# Building a nanobody against an RloB family protein, one replacement at a time

Our target was an RloB family protein from an unclassified *Kitasatospora*; the sequence shown may be one domain of it.

Target sequence: MSDFRRRIPRSRKEVCRRVFRSRLLVFCASKKTEKQYLQELKSETKNMTVSIKVVAEPGDPLSVVRAARKYWKANVDDFDACWVVTDVDDFDLTAARQEARQAGIGLAVSDPCFEYWLLLHFRSHDSHLSSYKSVERLLAKHVPGYDKSDLDFSPFKGGVADAVERARKRWDECEGLADRNPSTRMHEIVSEMLA

Starting nanobody, the binder, numbered sequentially along the chain: EVQLQASGGGFVQPGGSLRLSCAASGATSSRYTAGWFRQAPGKEREFVSAIGSEGLDFHYYADSVKGRFTISRDNSKNTVYLQMNSLRAEDTATYYCAWTRRFLARGSYDYWGQGTQVTVSS

Backbone model:
Amino acid sequence: MSDFRRRIPRSRKEVCRRVFRSRLLVFCASKKTEKQYLQELKSETKNMTVSIKVVAEPGDPLSVVRAARKYWKANVDDFDACWVVTDVDDFDLTAARQEARQAGIGLAVSDPCFEYWLLLHFRSHDSHLSSYKSVERLLAKHVPGYDKSDLDFSPFKGGVADAVERARKRWDECEGLADRNPSTRMHEIVSEMLA
Amino acid sequence: EVQLQASGGGFVQPGGSLRLSCAASGATSSRYTAGWFRQAPGKEREFVSAIGSEGLDFHYYADSVKGRFTISRDNSKNTVYLQMNSLRAEDTATYYCAWTRRFLARGSYDYWGQGTQVTVSS
């Protein structure tokens, strides 16, 4: 048997499926912010080899993982990967992490919150961040008038690749640590969208 | 260049067991998500199992093989295994291992090995 890539039959259906490198399913634990970000990023990228479906599922991390698991099981042939996007915030993530691992669902956690991912579009930051307010204060220096309920993507557009690299570096530096504040796993979703 | 060699296939009676191996060169196993796929003649390639990178306790199985197949990794040997128990005629296929740096459970992985034939027949 030779290389699969050279032997894939050429038909309109098979060629179309092979054009997509990834079909992503992403559940977001907040009502608006993460979904708005990902949808705007999708519309800005010229990469047509990735499709993404984003579902806003407000709730605690475990309930969101369970919702994602149920949806993906019912639609398993439509998606190549499933992610849940959530913050550390005040949640104990132990059960959510275990459920996600069992289901093969990626858990894209931002510690303390998604706005740390947004900050990385402008600069690195490795010092402890105790709350959303501490992150928001830093972010406001770069995006005065930032509104989590109505995301303006334009200030972030130019910094997406830098955010991926900054998040990856910090994520790797936190490997094995009990306290990963601050860090975010958003780089894995976003780098796939950019590729 | 990442190169993958799948081996361990053969002929086995229904109810029997086989262990497939996927050895790699040009890549470090712990850095990759590894998957097993299979294709029977005249059918589309289908997902069998995946194991996550870096020794994460991520193991995913197609419903048709849950409870019978176990995927595992030995980083010291740069090898991923598929232990197949309670084999059925329906498991007859060419089995392919594939690796990717992306977080995928299914779909088109980046690197593919040559297939190894598994035949389950009385």
């Amino acid at each position: 048997m030779s290389d699969f890539r050279r032997r894939i039959p050429r038909s309109r259906k098979e060629v179309c499926r092979r054009v997509f490198r990834s079909r992503l399913l992403v559940f977001c634990a907040s009502k608006k912010t993460e979904k708005q970000y990902l949808q705007e990023l999708k519309s800005e990228t010229k990469n047509m080899t990735v499709s993404i479906k984003v579902v806003a599922e407000p709730g605690d991390p475990l309930s969101v993982v369970r919702a994602a698991r149920k949806y993906w099981k019912a639609n398993v042939d439509d998606f190549d990967a499933c992610w849940v996007v959530t913050d550390v915030d005040d949640f104990d993530l132990t059960a959510a992490r275990q459920e996600a691992r069992q289901a093969g669902i990626g858990l894209a956690v931002s510690d303390p919150c998604f706005e740390y991912w947004l900050l990385l579009h402008f600069r690195s930051h490795d010092s402890h961040l105790s709350s959303y307010k501490s992150v928001e204060r830093l972010l406001a220096k770069h995006v005065p008038g930032y509104d989590k309920s109505d995301l303006d993507f334009s200030p972030f557009k130019g910094g997406v690749a830098d955010a991926v690299e900054r998040a990856r570096k910090r994520w790797d530096e936190c490997e094995g640590l009990a306290d990963r504040n601050p860090s975010t796993r958003m780089h894995e979703i976003v780098s796939e969208m950019l590729a | 260049e990442v190169q993958l060699q799948a081996s361990g296939g053969g002929f086995v009676q229904p109810g029997g067991s086989l262990r497939l191996s996927c050895a790699a060169s040009g890549a470090t196993s712990s850095r990759y998500t590894a998957g097993w796929f299979r294709q029977a003649p005249g059918k589309e390639r289908e997902f069998v199992s995946a194991i996550g990178s870096e020794g994460l306790d991520f193991h995913y199985y197609a419903d048709s093989v849950k409870g019978r197949f176990t995927i595992s990794r030995d980083n010291s040997k740069n090898t991923v295994y598929l232990q197949m128990n309670s084999l059925r005629a329906e498991d007859t296929a060419t089995y392919y291992c594939a690796w990717t740096r992306r977080f995928l459970a299914r779909g088109s992985y980046d690197y593919w090995g040559q297939g190894t034939q598994v035949t389950v027949s009385s």

Every structure here was computed, and so was the direction of every change in binding; none of it was confirmed by measurement.

## 1. A to I at position 105

The first step was a replacement in CDR3, A to I at position 105. The binder's A105 lay against the target's W72, and its backbone shared a hydrogen bond with the backbone of D80.

Under the A to I variant, interaction with the target was predicted to be strongly favoured, so I105 was carried forward.

I105 kept both contacts, while the pose shifted around it. Nearby, the binder's R106 gained a salt bridge with D77, and S108 gained a backbone hydrogen bond with R21. A likely reason is that the larger greasy side chain covered W72 better than alanine's single methyl group.

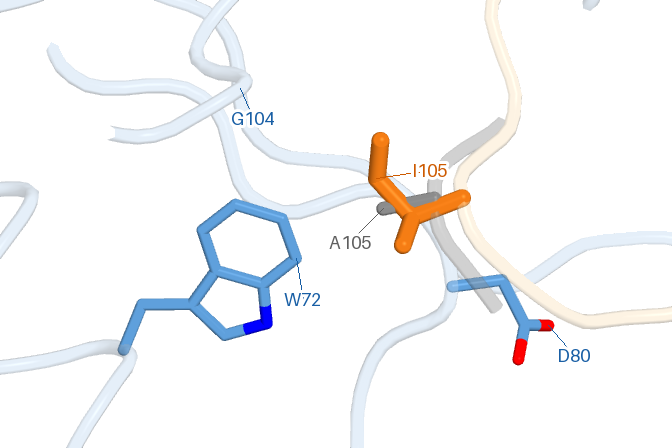
A to I at position 105, with the old side chain in gray, the new one in orange and the target's W72, D80 and G104 in blue. In every panel, a dashed line is a polar contact in that particular model; the text follows the consensus of the predictions, so the two can differ.

## 2. R to E at position 102, with F to I at position 103

Next came two neighbours in CDR3. The binder's R102 formed a salt bridge with the target's E192, though it also sat near the like-charged R21. F103 rested on W83, G104, I105 and G106.

Seemingly, the double variant's predicted affinity for the target, compared with that of the best design so far, was far lower. Both replacements were dropped.

The model could not place this variant reliably, so there are no new contacts to read. Swapping R for E would put a negative charge where R102 had met E192, which may have hurt, but the two changes came together and neither can be blamed alone.

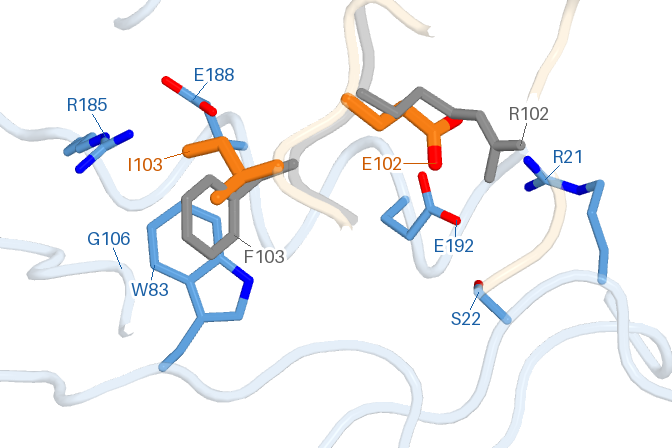
R to E at position 102 and F to I at position 103, laid onto the earlier design's pose, near the target's R21, S22, W83, G106, R185, E188 and E192.

## 3. L to E at position 56

This step moved to CDR2, with L to E at position 56. The binder's L56 only grazed the target's R101.

Variant L to E at position 56 on the binder: predicted affinity increased relative to the best design so far. E56 was kept.

The new side chain formed a salt bridge with the target's R185. The plain inference is that a negative charge suited this arginine-bearing patch better than a greasy side chain with little to touch.

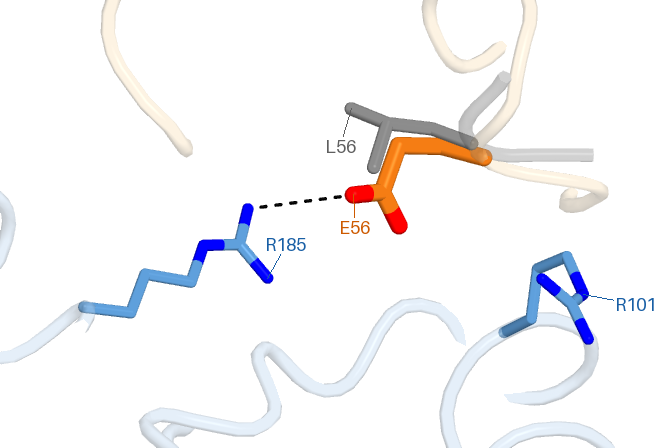
L to E at position 56, shown with the target's R101 and R185.

## 4. S to P at position 108

Back in CDR3, the replacement was S to P at position 108. The binder's S108 packed against the target's R21 and shared a backbone hydrogen bond with it.

Probably, S to P left the binder holding the target about as tightly, by prediction. With no clear gain, S108 stayed.

P108 still lay against R21 but lost the hydrogen bond, as expected of a residue whose backbone has no N-H to offer. The pose shifted too: F103 reached A81, and R106 traded packing on D80 for packing on V76. Those exchanges may have balanced out.

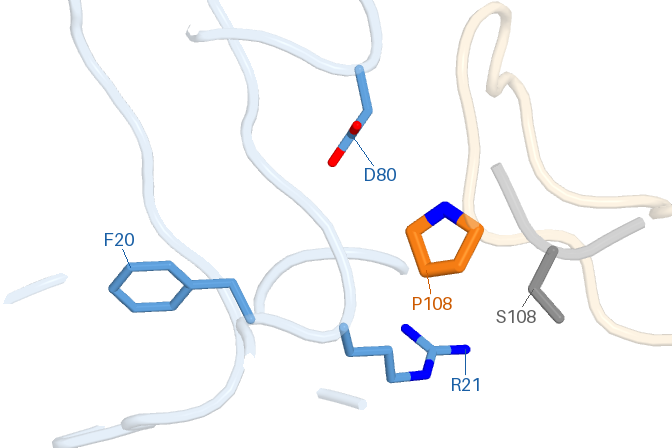
S to P at position 108, shown with the target's F20, R21 and D80.

## 5. L to T at position 104, with S to P at position 108

Here the same proline returned with a partner, L to T at position 104. The binder's L104 brushed lightly against the target's S22, D80, A81 and E192. S108 still had its packing and backbone hydrogen bond at R21.

Carrying both replacements, the complex with the target was predicted to be more stable than the best design so far. T104 and P108 both went forward.

T104's side chain made a hydrogen bond to the backbone of D80, and P108 packed on R21 and S22. Since proline alone had changed little, the threonine probably mattered, either by itself or in combination with the proline. A small polar side chain could use a hydrogen bond that leucine could not.

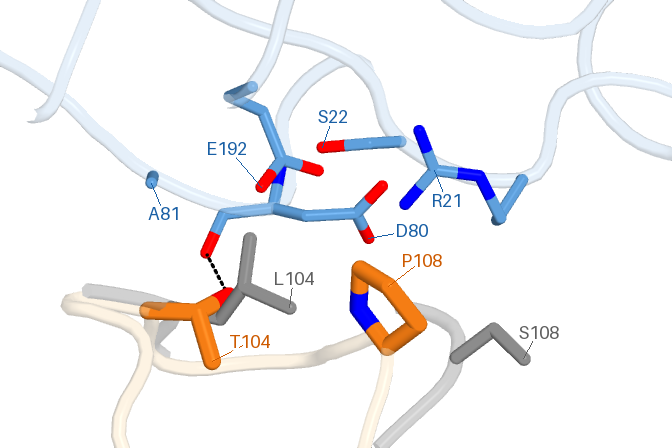
L to T at position 104 and S to P at position 108, shown with the target's R21, S22, D80, A81 and E192.

## 6. E to L at position 56, F to L at position 103, I to F at position 105

This step made three replacements. The binder's E56 held its salt bridge with R185; F103 packed on W83, I105 and G106; and the binder's own I105 packed on W72, with its backbone bonded to D80.

Under this triple variant, interaction with the target was predicted to be strongly disfavoured. All three were dropped.

No trustworthy placement emerged, so the new contacts are unknown. Removing the charge at position 56 gave up a partner for R185, which is a plausible part of the loss, but the three effects cannot be separated here.

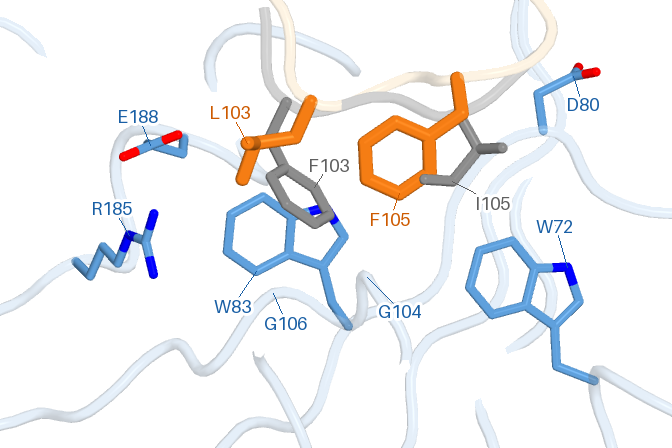
F to L at position 103 and I to F at position 105, shown with the target's W72, D80, W83, G104, G106, R185 and E188.

## 7. D to L at position 57, F to L at position 103, G to H at position 107

Another triple followed, spanning CDR2 and CDR3. The binder's D57 lightly touched R101, F103 packed on W83, I105 and G106, and G107 skimmed R21, S22 and D80.

Seemingly, this variant's predicted affinity for the target was far lower than that of the best design so far. None of the three was kept.

Yet contacts were not scarce. L57 packed on R101 and Q102 and gained a backbone hydrogen bond with R101, while L103 still covered W83, G104, I105 and G106. H107 made only light contacts. Elsewhere, R106 lost its backbone hydrogen bond with D80 and came close to the like-charged R23. Those last changes may have contributed, but the culprit among the three remains open.

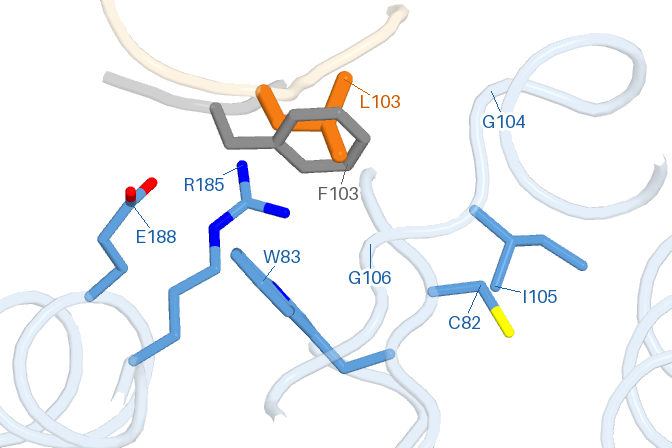
F to L at position 103, shown with the target's C82, W83, G104, I105, G106, R185 and E188.

## 8. E to S at position 56, with I to A at position 105

This step paired E to S at position 56 with a return to alanine at position 105. The binder's E56 was bridging to R185, and I105 was packed on W72 with its backbone bonded to D80.

Variant E to S with I to A on the binder: predicted affinity decreased relative to the best design so far. E56 and I105 stayed.

S56 only grazed R101, so the salt bridge was gone. A105 kept the same partners as I105, with less side chain to cover W72. Both losses fit the result, but this pair cannot divide the blame.

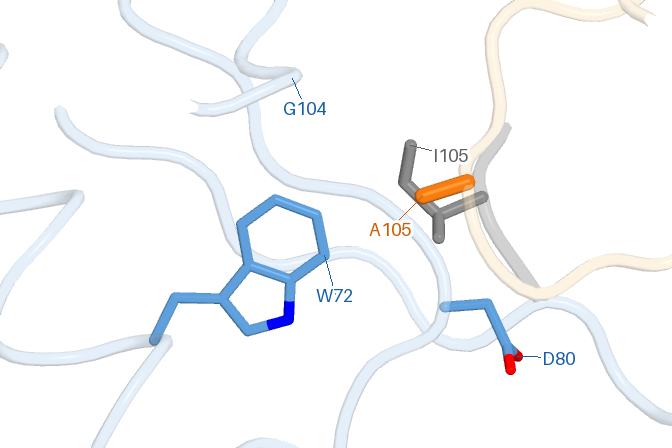
I to A at position 105, shown with the target's W72, D80 and G104.

## 9. T to Y at position 104

Now a single replacement, T to Y at position 104. The binder's T104 was making its side-chain hydrogen bond to the backbone of D80.

Probably, T to Y left the binder holding the target much less tightly, by prediction. T104 stayed.

On paper Y104 looked busy: hydrogen bonds to S22 and E192, and packing on S22, L24, D80, A81 and E192. The contacts therefore don't explain the large drop. It is a useful warning that more contacts need not mean a better predicted complex.

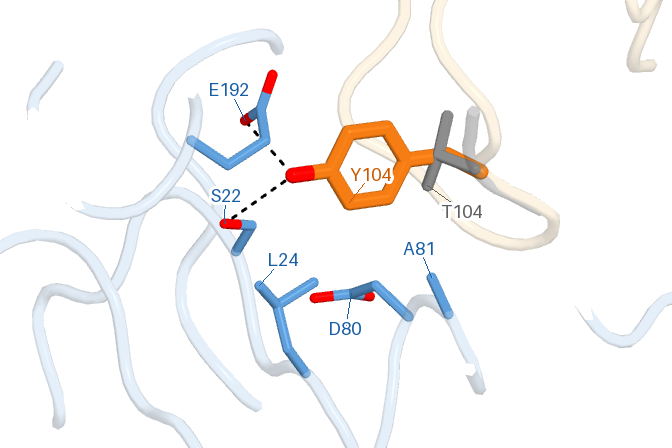
T to Y at position 104, shown with the target's S22, L24, D80, A81 and E192.

## 10. E to Q at position 56

This replacement kept the size and removed the charge: E to Q at position 56. The binder's E56 held the salt bridge with R185.

Carrying Q56, the complex with the target was predicted to be less stable than the best design so far. E56 stayed.

Q56 merely touched R101. New contacts appeared elsewhere, including D57 on Q102 and a hydrogen bond from Y60's side chain to the backbone of A103, but they did not make up the difference. Because Q is so close to E in shape, the likely loss was the negative charge itself.

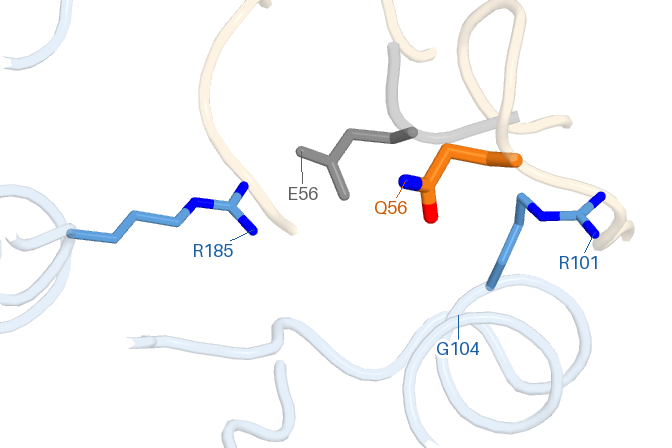
E to Q at position 56, shown with the target's R101, G104 and R185.

## 11. P to Q at position 108

The next replacement was P to Q at position 108. The binder's P108 packed on R21 and S22.

Under the P to Q variant, interaction with the target was predicted to be disfavoured. P108 stayed.

Q108 kept R21 but lost S22, and the pose shifted. Proline is also stiffer than glutamine, so a looser loop may have added to the loss.

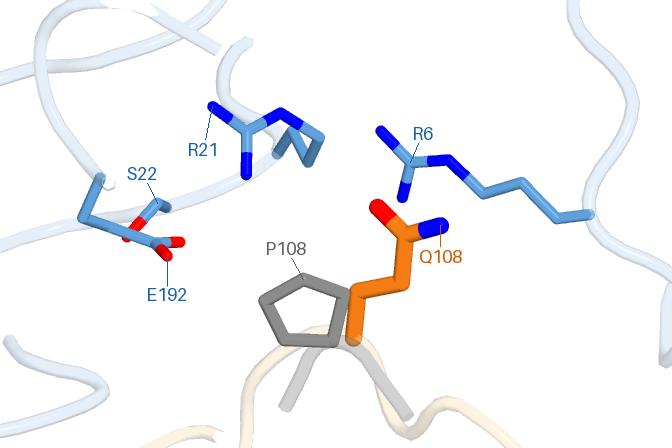
P to Q at position 108, shown with the target's R6, R21, S22 and E192.

## 12. R to Q at position 106

Position 106 came next, with R to Q. The binder's R106 packed on D80 and shared a backbone hydrogen bond with it.

Seemingly, the variant's predicted affinity for the target was about the same as that of the best design so far. R106 was retained.

Q106 kept both D80 contacts, and its side chain added hydrogen bonds to the backbones of V76 and F79. The shared backbone bond may be why the swap cost so little.

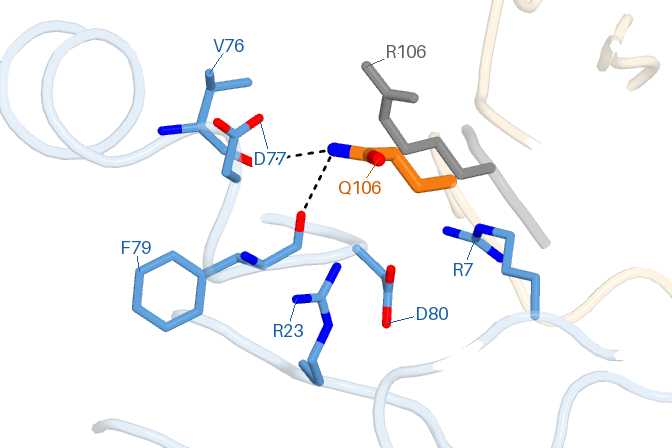
R to Q at position 106, shown with the target's R7, R23, V76, D77, F79 and D80.

## 13. F to L at position 103

This step tested F to L at position 103 alone. The binder's F103 packed on W83, I105 and G106.

Variant F to L on the binder: predicted affinity decreased greatly relative to the best design so far. F103 stayed.

L103 still met W83 and G106 but no longer packed on I105. Leucine is greasy but has no aromatic ring, so the flat ring was probably what this spot missed.

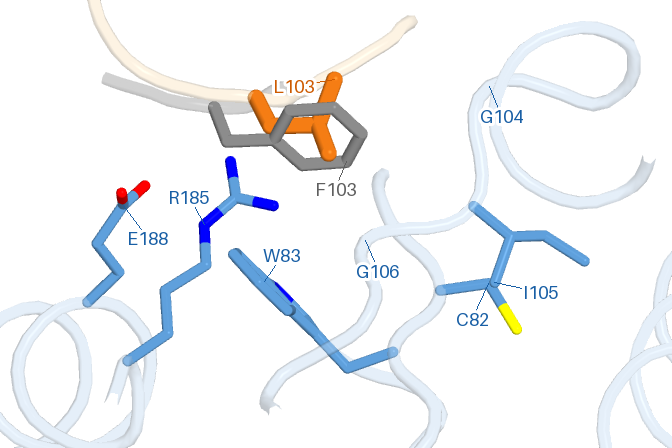
F to L at position 103, shown with the target's C82, W83, G104, I105, G106, R185 and E188.

## 14. P to Y at position 108

Position 108 was tried again, this time P to Y. The binder's P108 was still packed on R21 and S22.

Probably, P to Y left the binder holding the target less tightly, by prediction. P108 stayed.

Y108 packed on R21 and regained a backbone hydrogen bond with it, yet lost S22. That bond evidently did not compensate; the compact proline may simply have fitted better.

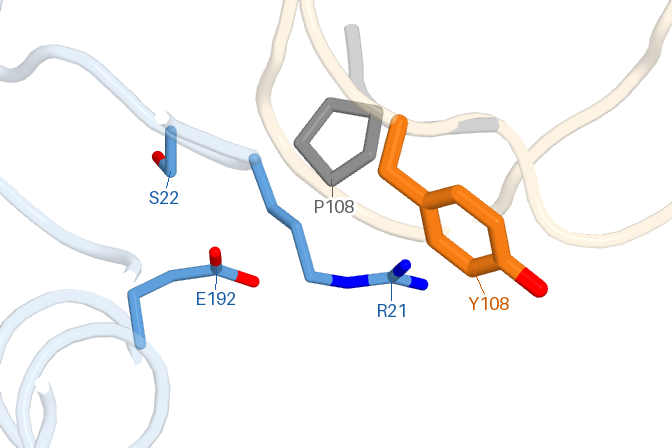
P to Y at position 108, shown with the target's R21, S22 and E192.

## 15. F to L at position 58, R to K at position 102, F to S at position 103

Three replacements came together again. The binder's F58 packed on G104, R102 bridged to E192 while near R21, and F103 covered W83, I105 and G106.

Carrying all three, the complex with the target was predicted to be far less stable than the best design so far. None was kept.

The variant had no dependable pose. Small, polar S103 could not replace a greasy aromatic ring, a likely contributor, but the trio leaves K102 and L58 unjudged.

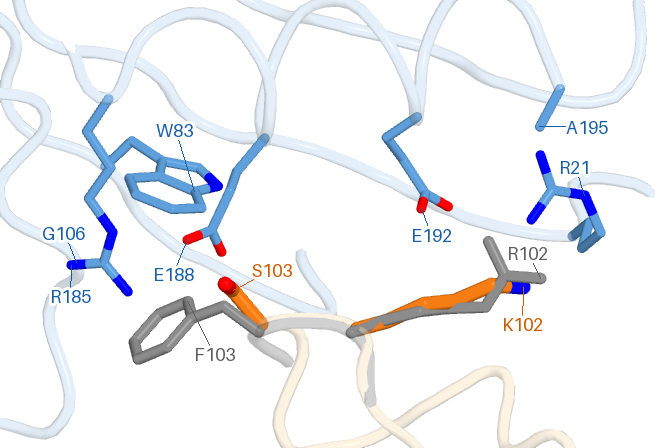
R to K at position 102 and F to S at position 103, laid onto the earlier design's pose, near the target's R21, W83, G106, R185, E188, E192 and A195.

## 16. E to P at position 54, G to E at position 55, E to D at position 56

This step rewrote a stretch of CDR2. The binder's E54 had no lasting contact with the target, G55 lightly touched R101, and E56 bridged to R185.

Under this triple variant, interaction with the target was predicted to be favoured. All three replacements were carried forward.

E55 formed a new salt bridge with R180, and D56 preserved the one with R185. P54 still touched nothing steadily. As the pose shifted, the binder's R31 bridged to D172 and F103 reached A81. The added charge pairing is a reasonable explanation, though the three shares cannot be separated.

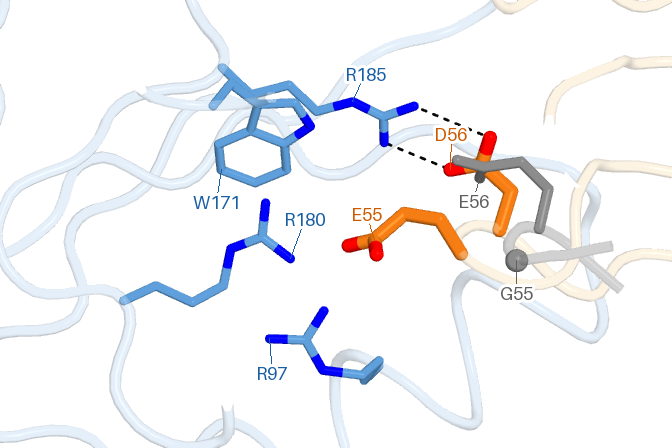
G to E at position 55 and E to D at position 56, shown with the target's R97, W171, R180 and R185.

## 17. G to P at position 107

This step took G to P at position 107. The binder's G107 lightly touched S22 and D80.

Seemingly, the variant's predicted affinity for the target was far lower than that of the best design so far. G107 stayed.

The model found no reliable placement. Glycine is flexible and proline rigid, so the loop probably could not keep its shape.

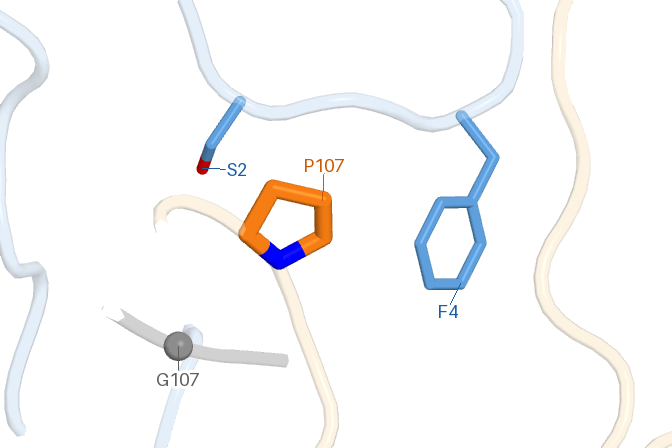
G to P at position 107, shown with the target's S2 and F4.

## What this target wants from a binder

The overall best was the design from step 16, predicted to bind far better than the start.

Final nanobody: EVQLQASGGGFVQPGGSLRLSCAASGATSSRYTAGWFRQAPGKEREFVSAIGSPEDDFHYYADSVKGRFTISRDNSKNTVYLQMNSLRAEDTATYYCAWTRRFTIRGPYDYWGQGTQVTVSS

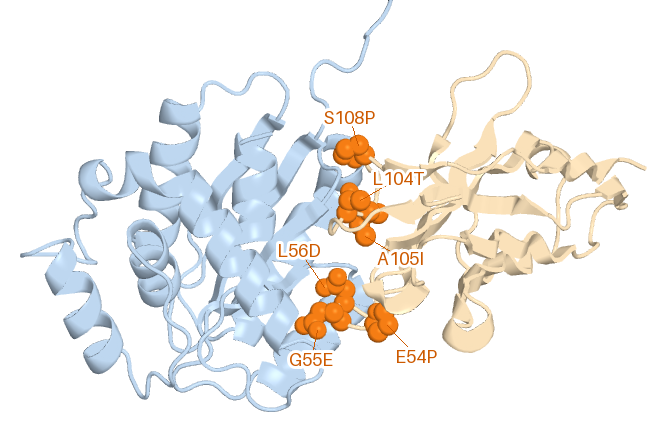
The whole final complex, with the target in pale blue, the binder in pale orange and the side chains that differ from the start as orange spheres.

The predictions favor a greasy, aromatic centre in CDR3. Keep F at 103, over W83, I105 and G106: leucine alone did badly, and every combination that removed this F failed too. At 105, I was favoured over A against W72; F there was tried only in a failed triple.

At 104, prefer a small polar T that reaches D80's backbone, and avoid bulky Y. At 108, compact P was favoured over Q and Y once T104 was present. Leave 107 as G; proline looked harmful, and histidine was never tested alone. Position 106 tolerated R or Q while its backbone bond to D80 held.

In CDR2, the target's R180 and R185 call for negative charge. E at 56 was favoured over L and Q, and D also worked alongside E55. Keep R102 opposite E192, with some doubt, since its replacements always came with a change at F103.

Above all, match charge and shape before counting contacts: Y104 touched more of the target and was still predicted to be much worse.